# A nanobody against a Corynebacterium thioesterase domain-containing protein

The target, a thioesterase domain-containing protein from Corynebacterium: MGKKGKLDALLEASVENGFDSSLNLNYVSVEQDEVRAAITIDSSLWQPAGIVHGGVFCSIVESVASAGATAWVLENSTERAFVGIANTTDFFRSVRDGGLTAIGRPLHQGRRTQVWSVEVFARDILVARGTLRGQNIRRG

The starting binder, a nanobody (VHH): QVQLVESGGGLVQAGGSLRLSCAASGSLASYSVVGWYRQAPGKQRELVAAILIDGTTYYADSVKGRFTLSRDNAKNTVYLQMNSLKPEDTAVYYCNVRYKSSYWGQGTQVTVSS

Structure prediction before any mutation:
Amino acid sequence: MGKKGKLDALLEASVENGFDSSLNLNYVSVEQDEVRAAITIDSSLWQPAGIVHGGVFCSIVESVASAGATAWVLENSTERAFVGIANTTDFFRSVRDGGLTAIGRPLHQGRRTQVWSVEVFARDILVARGTLRGQNIRRG
Amino acid sequence: QVQLVESGGGLVQAGGSLRLSCAASGSLASYSVVGWYRQAPGKQRELVAAILIDGTTYYADSVKGRFTLSRDNAKNTVYLQMNSLKPEDTAVYYCNVRYKSSYWGQGTQVTVSS
């Protein structure tokens, strides 16, 4: 199993049994320079007023950026792993139902630091965006 | 749990066309991702094209402009129209749907001769 195959298996497991399952998040493509994901909204993602919880958008930013950052590390620095350090997410519109599409792109990919931007859309309308800064740390 | 059956594969000369179909035993409308992957011998399975829950379509760069993905929810079927086929498109093509779990068809062989 090659590097891409190992990444795909880890992400699939996260979607089936990890936190991405709780987000209803499914990856469409994961590359070191772009990540696309789809999120299905159901009531498990709502805050009490019946719109998508702001934390859901923060979590989408974290997952999508971390997936792309990990793809980069696997190709460029196999002795390291990416760990998120700071997540700043802006919320532009409330969303109640339907689907979300997330697109992640790197702003910086260095030996020790990566910064990613993630945009979240509902029906082609930008509803949230965030930046995840993290570090490529040595594996134990 | 959904069953997926691919059809429409075969042998075609370079420059030719094929239309793949994937019939689902249940509704496709609720899946976050519905699409096609392919796997050539000795290679990893790769995404070819997908329709997302919001109707957005995504195509791998290697097939963009040549392949068209469409869906007929009334028939629970997704189609991949493949035009201008090249020998490098030779692979087993798999239908896939995803929502928390991932479901795959058995695959249909596409062979493009030069």

The site centres on target strands carrying Asn26 to Ser29, Arg36 to Thr40 and Gly99 to Thr101, bordered by helices and loops. At the start, the binder's Leu47, Leu52 and Tyr58 gather around target Val28, while CDR1 meets Asn26 and Thr40, and CDR3 lies along Asn24 to Tyr27. Numbering is sequential in each chain and follows no antibody scheme.

All complexes are computed models, and all outcomes are predictions rather than measurements. Each variant is built on, and compared with, the best design so far, called the reference. Mutations are always in the binder.

## 1. Ser32Thr

Ser32Thr, in CDR1, gives a predicted gain. Threonine keeps serine's hydrogen bonds to target Asn26 and Thr40 and extends its packing from Asn26 to Ala38 and Ile39, although binder Leu52 loses contact with Thr101. The added methyl group probably fills spare room without sacrificing the hydroxyl. Thr32 is carried forward.

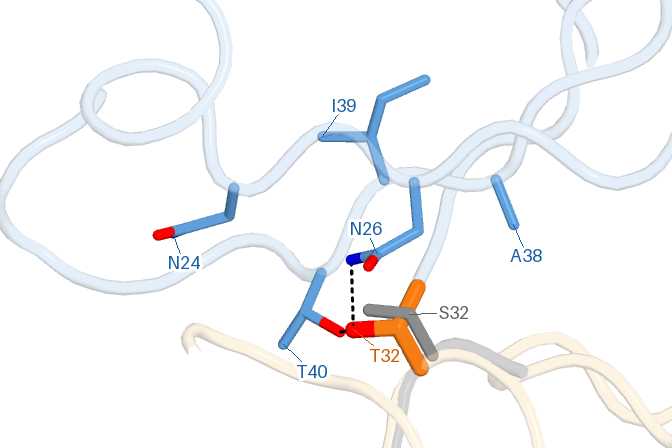
Ser32Thr, with the old side chain in gray, the new one in orange, and target Asn24, Asn26, Ala38, Ile39 and Thr40 in blue. In every panel, a dashed line is a polar contact in that particular model; the description keeps to bonds found in a majority of the models.

## 2. Tyr58Gln and Tyr99Lys

With Tyr58Gln in CDR2 and Tyr99Lys in CDR3, the variant ranks higher and becomes the reference. Gln58 gives up target Val28 but adds a hydrogen bond to its packing against Arg36. Lys99 retains a main-chain bond to target Asn26 and sheds tyrosine's contacts with Asn24, Thr40 and Asp42.

Elsewhere, binder Tyr37 bonds to the target backbone at Val28, Leu47 reaches Ser29 and Leu52 regains Thr101, while Ile53 leaves Gly99. The binder may sit better overall, but neither mutation can be credited alone.

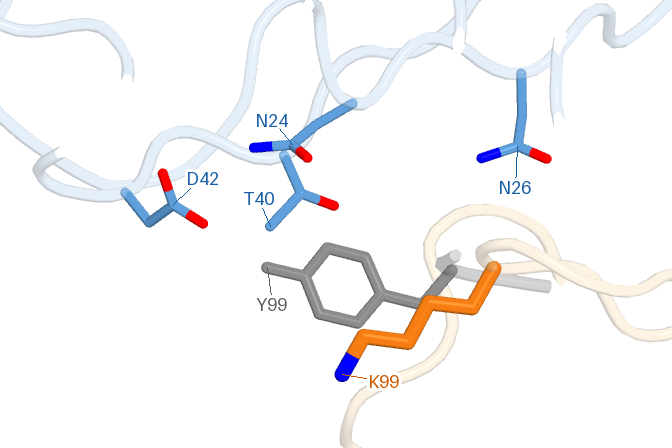
Tyr99Lys beside target Asn24, Asn26, Thr40 and Asp42.

## 3. Leu52Asp

Leu52Asp, in CDR2, brings a large predicted loss. Leucine rests against target Val28, Ala38 and Thr101, whereas the variant cannot be placed reliably on the target. A likely reason is the cost of stripping water from a carboxylate over a largely nonpolar patch.

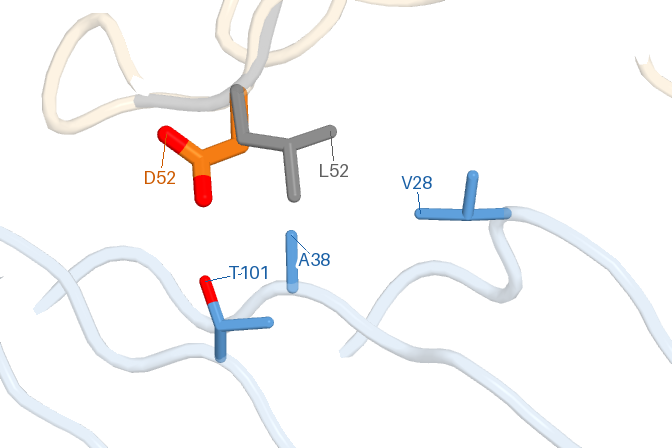
Leu52Asp, superimposed on the reference pose, with target Val28, Ala38 and Thr101.

## 4. Arg98Tyr

The CDR3 mutation Arg98Tyr is predicted to be severely damaging. Arginine donates a hydrogen bond to the backbone of target Tyr27, and with tyrosine no dependable complex emerges. A rigid ring presumably cannot reproduce the reach and bonding geometry of the flexible arginine.

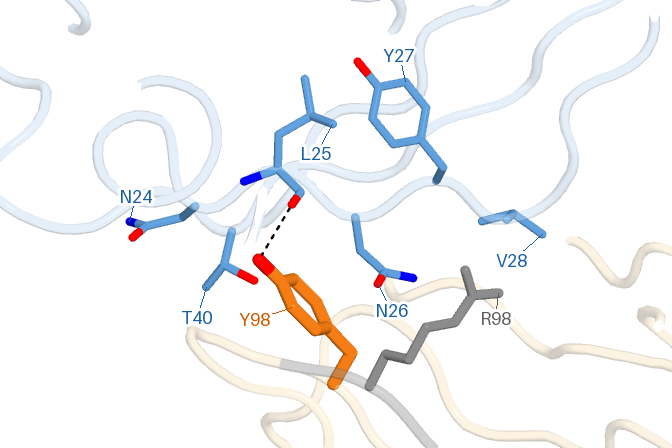
Arg98Tyr with target Asn24 to Val28 and Thr40.

## 5. Tyr59Trp

The Tyr59Trp variant is predicted to bind more tightly and becomes the reference. In CDR2, Tyr59 only grazes target Arg36, while Trp59 hydrogen-bonds to it through its own main chain. Since the indole does not make this bond, it may help indirectly by positioning the backbone.

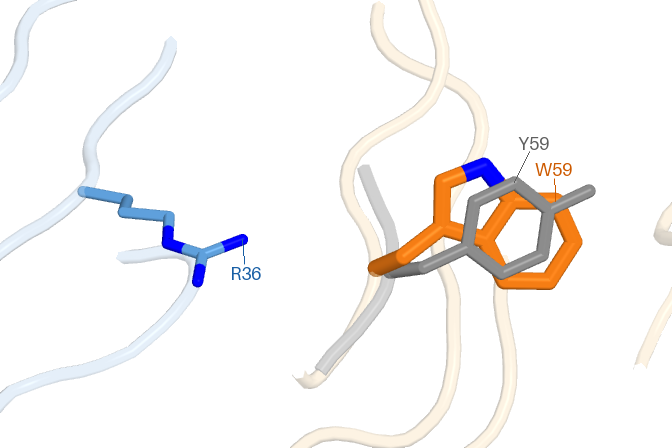
Tyr59Trp next to target Arg36.

## 6. Gly55Ala

Gly55Ala is predicted to be tolerated, with no clear change, and the reference keeps glycine. A marginal contact with target Arg123 disappears, and alanine finds no lasting partner. This part of CDR2 seems to have room for a methyl group but no use for it.

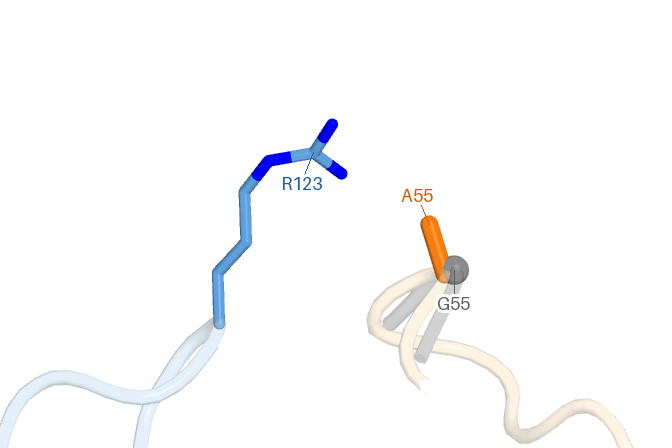
Gly55Ala near target Arg123.

## 7. Gln58Trp and Arg98Glu

Together, Gln58Trp and Arg98Glu rank far lower. Trp58 spreads over target Val28, Arg36, Ala37, Thr101 and Ile103 but forfeits the hydrogen bond to Arg36. Glu98 leans on target Asn26 and loses the bond to the Tyr27 backbone. Binder Thr32 and Val33 gain contacts, while Leu52, Asp54 and Thr56 lose some. Broader packing apparently fails to repay these losses, though the effects of the two mutations cannot be separated.

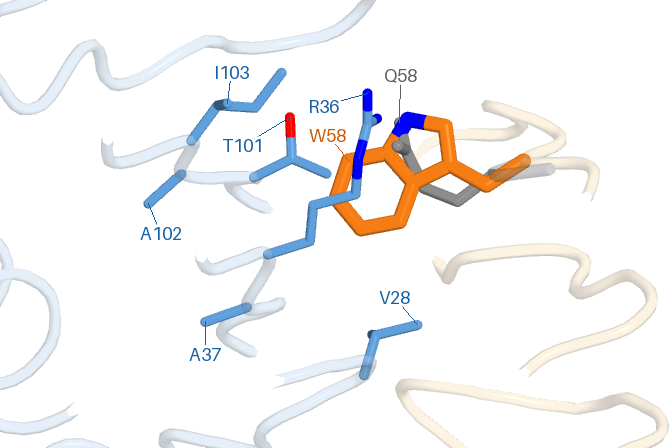
Gln58Trp among target Val28, Arg36, Ala37, Thr101 and Ile103.

## 8. Val34Thr

Val34Thr, in CDR1, leaves the ranking essentially unchanged and is not kept. Neither residue touches the target consistently, which probably explains why exchanging a methyl for a hydroxyl matters so little.

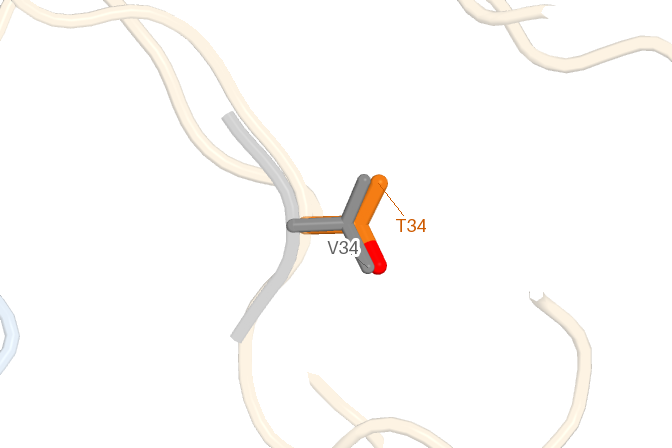
Val34Thr, with no target residue near enough to show.

## 9. Lys100Phe

A large predicted loss follows Lys100Phe in CDR3. Lysine hydrogen-bonds to target Asn24 and to both the side chain and backbone of Ser21. The variant has no convincing binding orientation, plausibly because a phenyl ring offers no donor to this cluster of oxygen atoms.

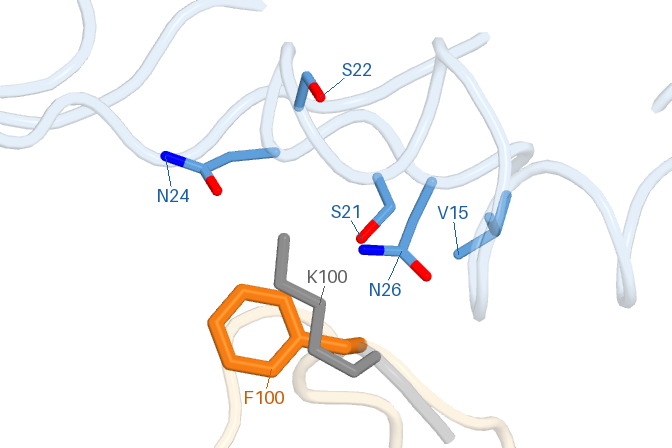
Lys100Phe, overlaid on the reference pose, with target Val15, Ser21, Ser22, Asn24 and Asn26.

## 10. Ile53Val and Gly55Lys

The variant combining Ile53Val and Gly55Lys is predicted to bind more weakly. Direct contacts change little, as Val53 still meets target Thr40 and Lys55 only brushes Arg123. However, binder Thr32 loses Ile39, and Asp54 loses its bond to the Arg123 backbone. Either mutation might shift CDR2, and lysine also brings a positive charge near the arginine.

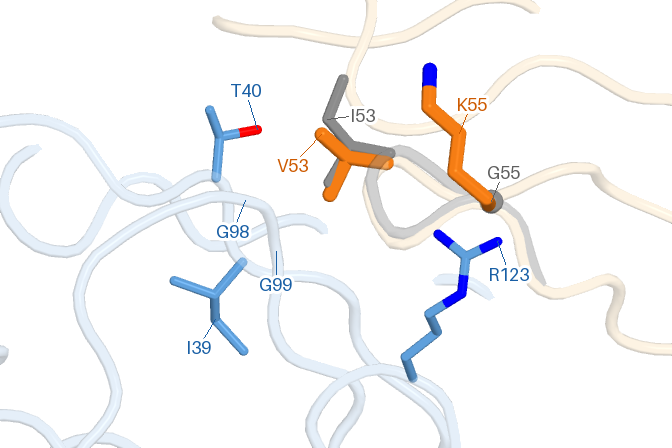
Ile53Val and Gly55Lys with target Ile39, Thr40, Gly99 and Arg123.

## 11. Ser101His

Ser101His, in CDR3, is predicted to be neutral, so serine stays. Both side chains make only glancing contact with target Glu16. Binder Lys100 loses its bonds to Asn24 and the Ser21 backbone, and the contacts do not explain why this carries no evident cost.

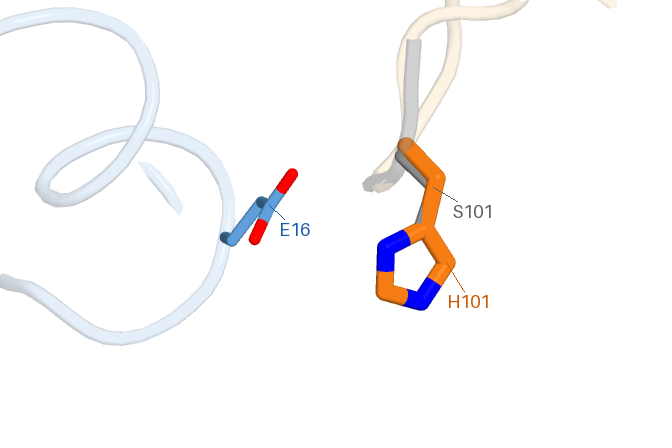
Ser101His near target Glu16.

## 12. Ser102Tyr

Ser102Tyr ranks lower than the reference. The CDR3 serine scarcely reaches target Glu12, whereas tyrosine packs against Glu12 and Val15 and bonds to the Tyr27 backbone. Binder Val33, Tyr37 and Arg98 also gain packing. These added contacts leave the predicted loss unexplained, a reminder that a larger interface need not be a better one.

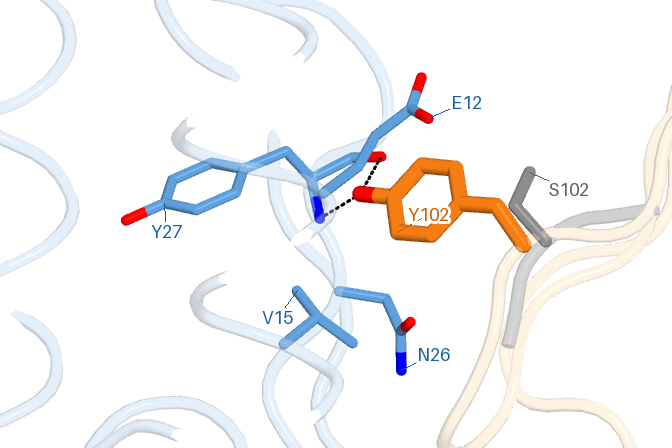
Ser102Tyr with target Glu12, Val15, Asn26 and Tyr27.

## 13. Lys100Trp

With Lys100Trp, the nanobody is predicted to bind much more weakly. Lysine's bonds to target Ser21 and Asn24 give way to a complex too uncertain to interpret. As with phenylalanine, a bulky neutral ring seems a poor substitute for an ammonium group, even though indole can donate a hydrogen bond.

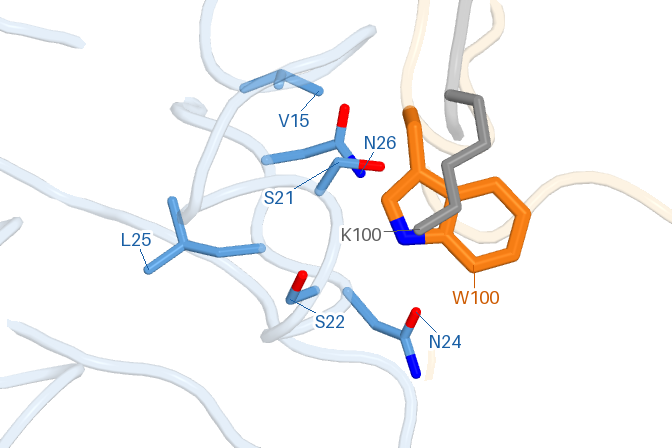
Lys100Trp, placed on the reference pose, with target Val15, Ser21, Ser22 and Asn24 to Asn26.

## 14. Ile53Lys

Ile53Lys is predicted to be strongly damaging. Lysine keeps the contact with target Thr40 and adds Gly99, while binder Lys100 loses a hydrogen bond to Ser21. These modest changes hardly account for so large an effect, which may reflect partial burial of a charge where a branched hydrocarbon sits in the reference.

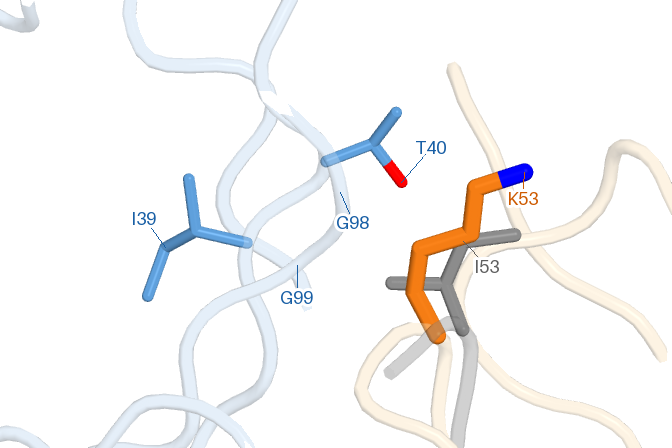
Ile53Lys beside target Ile39, Thr40, Gly98 and Gly99.

## 15. Gly55Ser and Ser102Asp

Pairing Gly55Ser with Ser102Asp produces a large predicted loss. The original residues merely skim target Arg123 and Glu12, respectively, yet the variant finds no well-defined position. Repulsion between Asp102 and target Glu12 is one possibility and altered CDR2 geometry another, but neither mutation is tested alone.

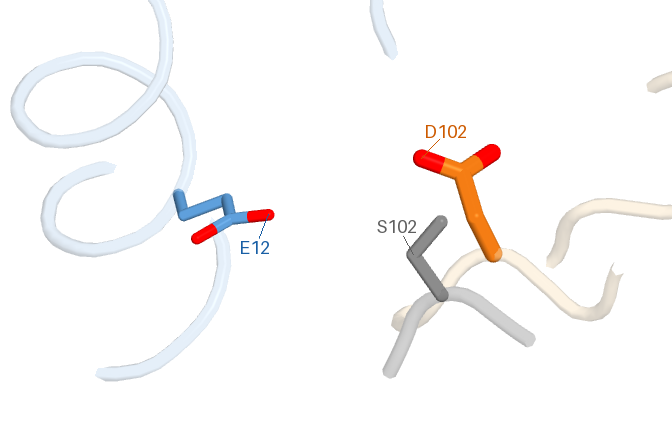
Ser102Asp near target Glu12.

## 16. Ala50Met and Ser101Gly

The combination of Ala50Met in CDR2 and Ser101Gly in CDR3 ranks far lower. In the reference, Ala50 lies just within reach of target Val28, and Ser101 of Glu16. The variant yields no trustworthy arrangement. Methionine could crowd the packing around Val28, or glycine could loosen CDR3.

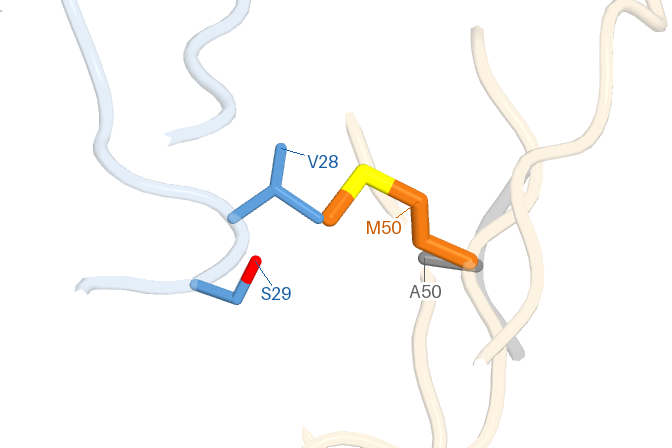
Ala50Met, superimposed on the reference pose, with target Val28 and Ser29.

## 17. Asp54Thr

Asp54Thr, in CDR2, causes a large predicted loss. Aspartate packs against target Gly99 and Arg123 and hydrogen-bonds to Thr101 and Arg123. Threonine touches Gly99 and Leu100 but makes none of those bonds. Binder Thr56 also loses Arg123, although Tyr37 gains packing on Val28. The carboxylate appears to organize this loop beside the positively charged arginine.

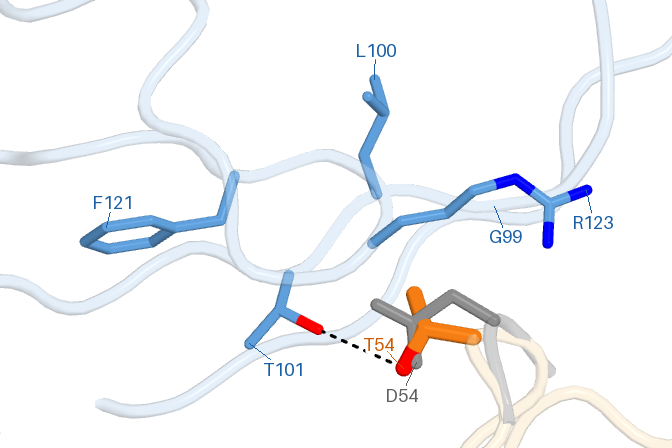
Asp54Thr with target Gly99, Leu100, Thr101, Phe121 and Arg123.

## The resulting design

The best design overall: QVQLVESGGGLVQAGGSLRLSCAASGSLASYTVVGWYRQAPGKQRELVAAILIDGTTQWADSVKGRFTLSRDNAKNTVYLQMNSLKPEDTAVYYCNVRKKSSYWGQGTQVTVSS

It carries Ser32Thr, Tyr58Gln, Tyr59Trp and Tyr99Lys and ranks far higher than the start. Its interface is predicted with moderate confidence.

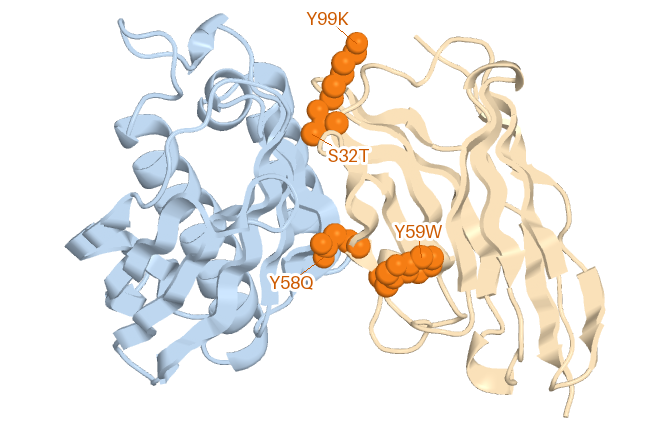
The whole final complex, with the target in pale blue, the binder in pale orange and the mutated side chains as orange spheres.

## What the target asks of a binder

The predictions favor a compact nonpolar centre flanked by hydrogen bonds. Binder Leu47 and Leu52 cover target Val28, Ile53 rests on Thr40, and Thr32 offers both a hydroxyl to Thr40 and packing against Ala38 and Ile39. Around them, the preferred side chains are a short acid at 54 for target Thr101 and Arg123, arginine at 98 for the Tyr27 backbone, and lysine at 100 for Ser21 and Asn24. Trp59 and Gln58 engage target Arg36, with Gln58 supported only in combination with Lys99.

The models disfavor aspartate at binder position 52, lysine at 53, threonine at 54, and aromatic rings at 98, 100 and 102. The peripheral mutations Val34Thr, Gly55Ala and Ser101His are tolerated without predicted benefit. Overall, the predictions favor preserving the nonpolar centre and its polar anchors over simply adding contact surface.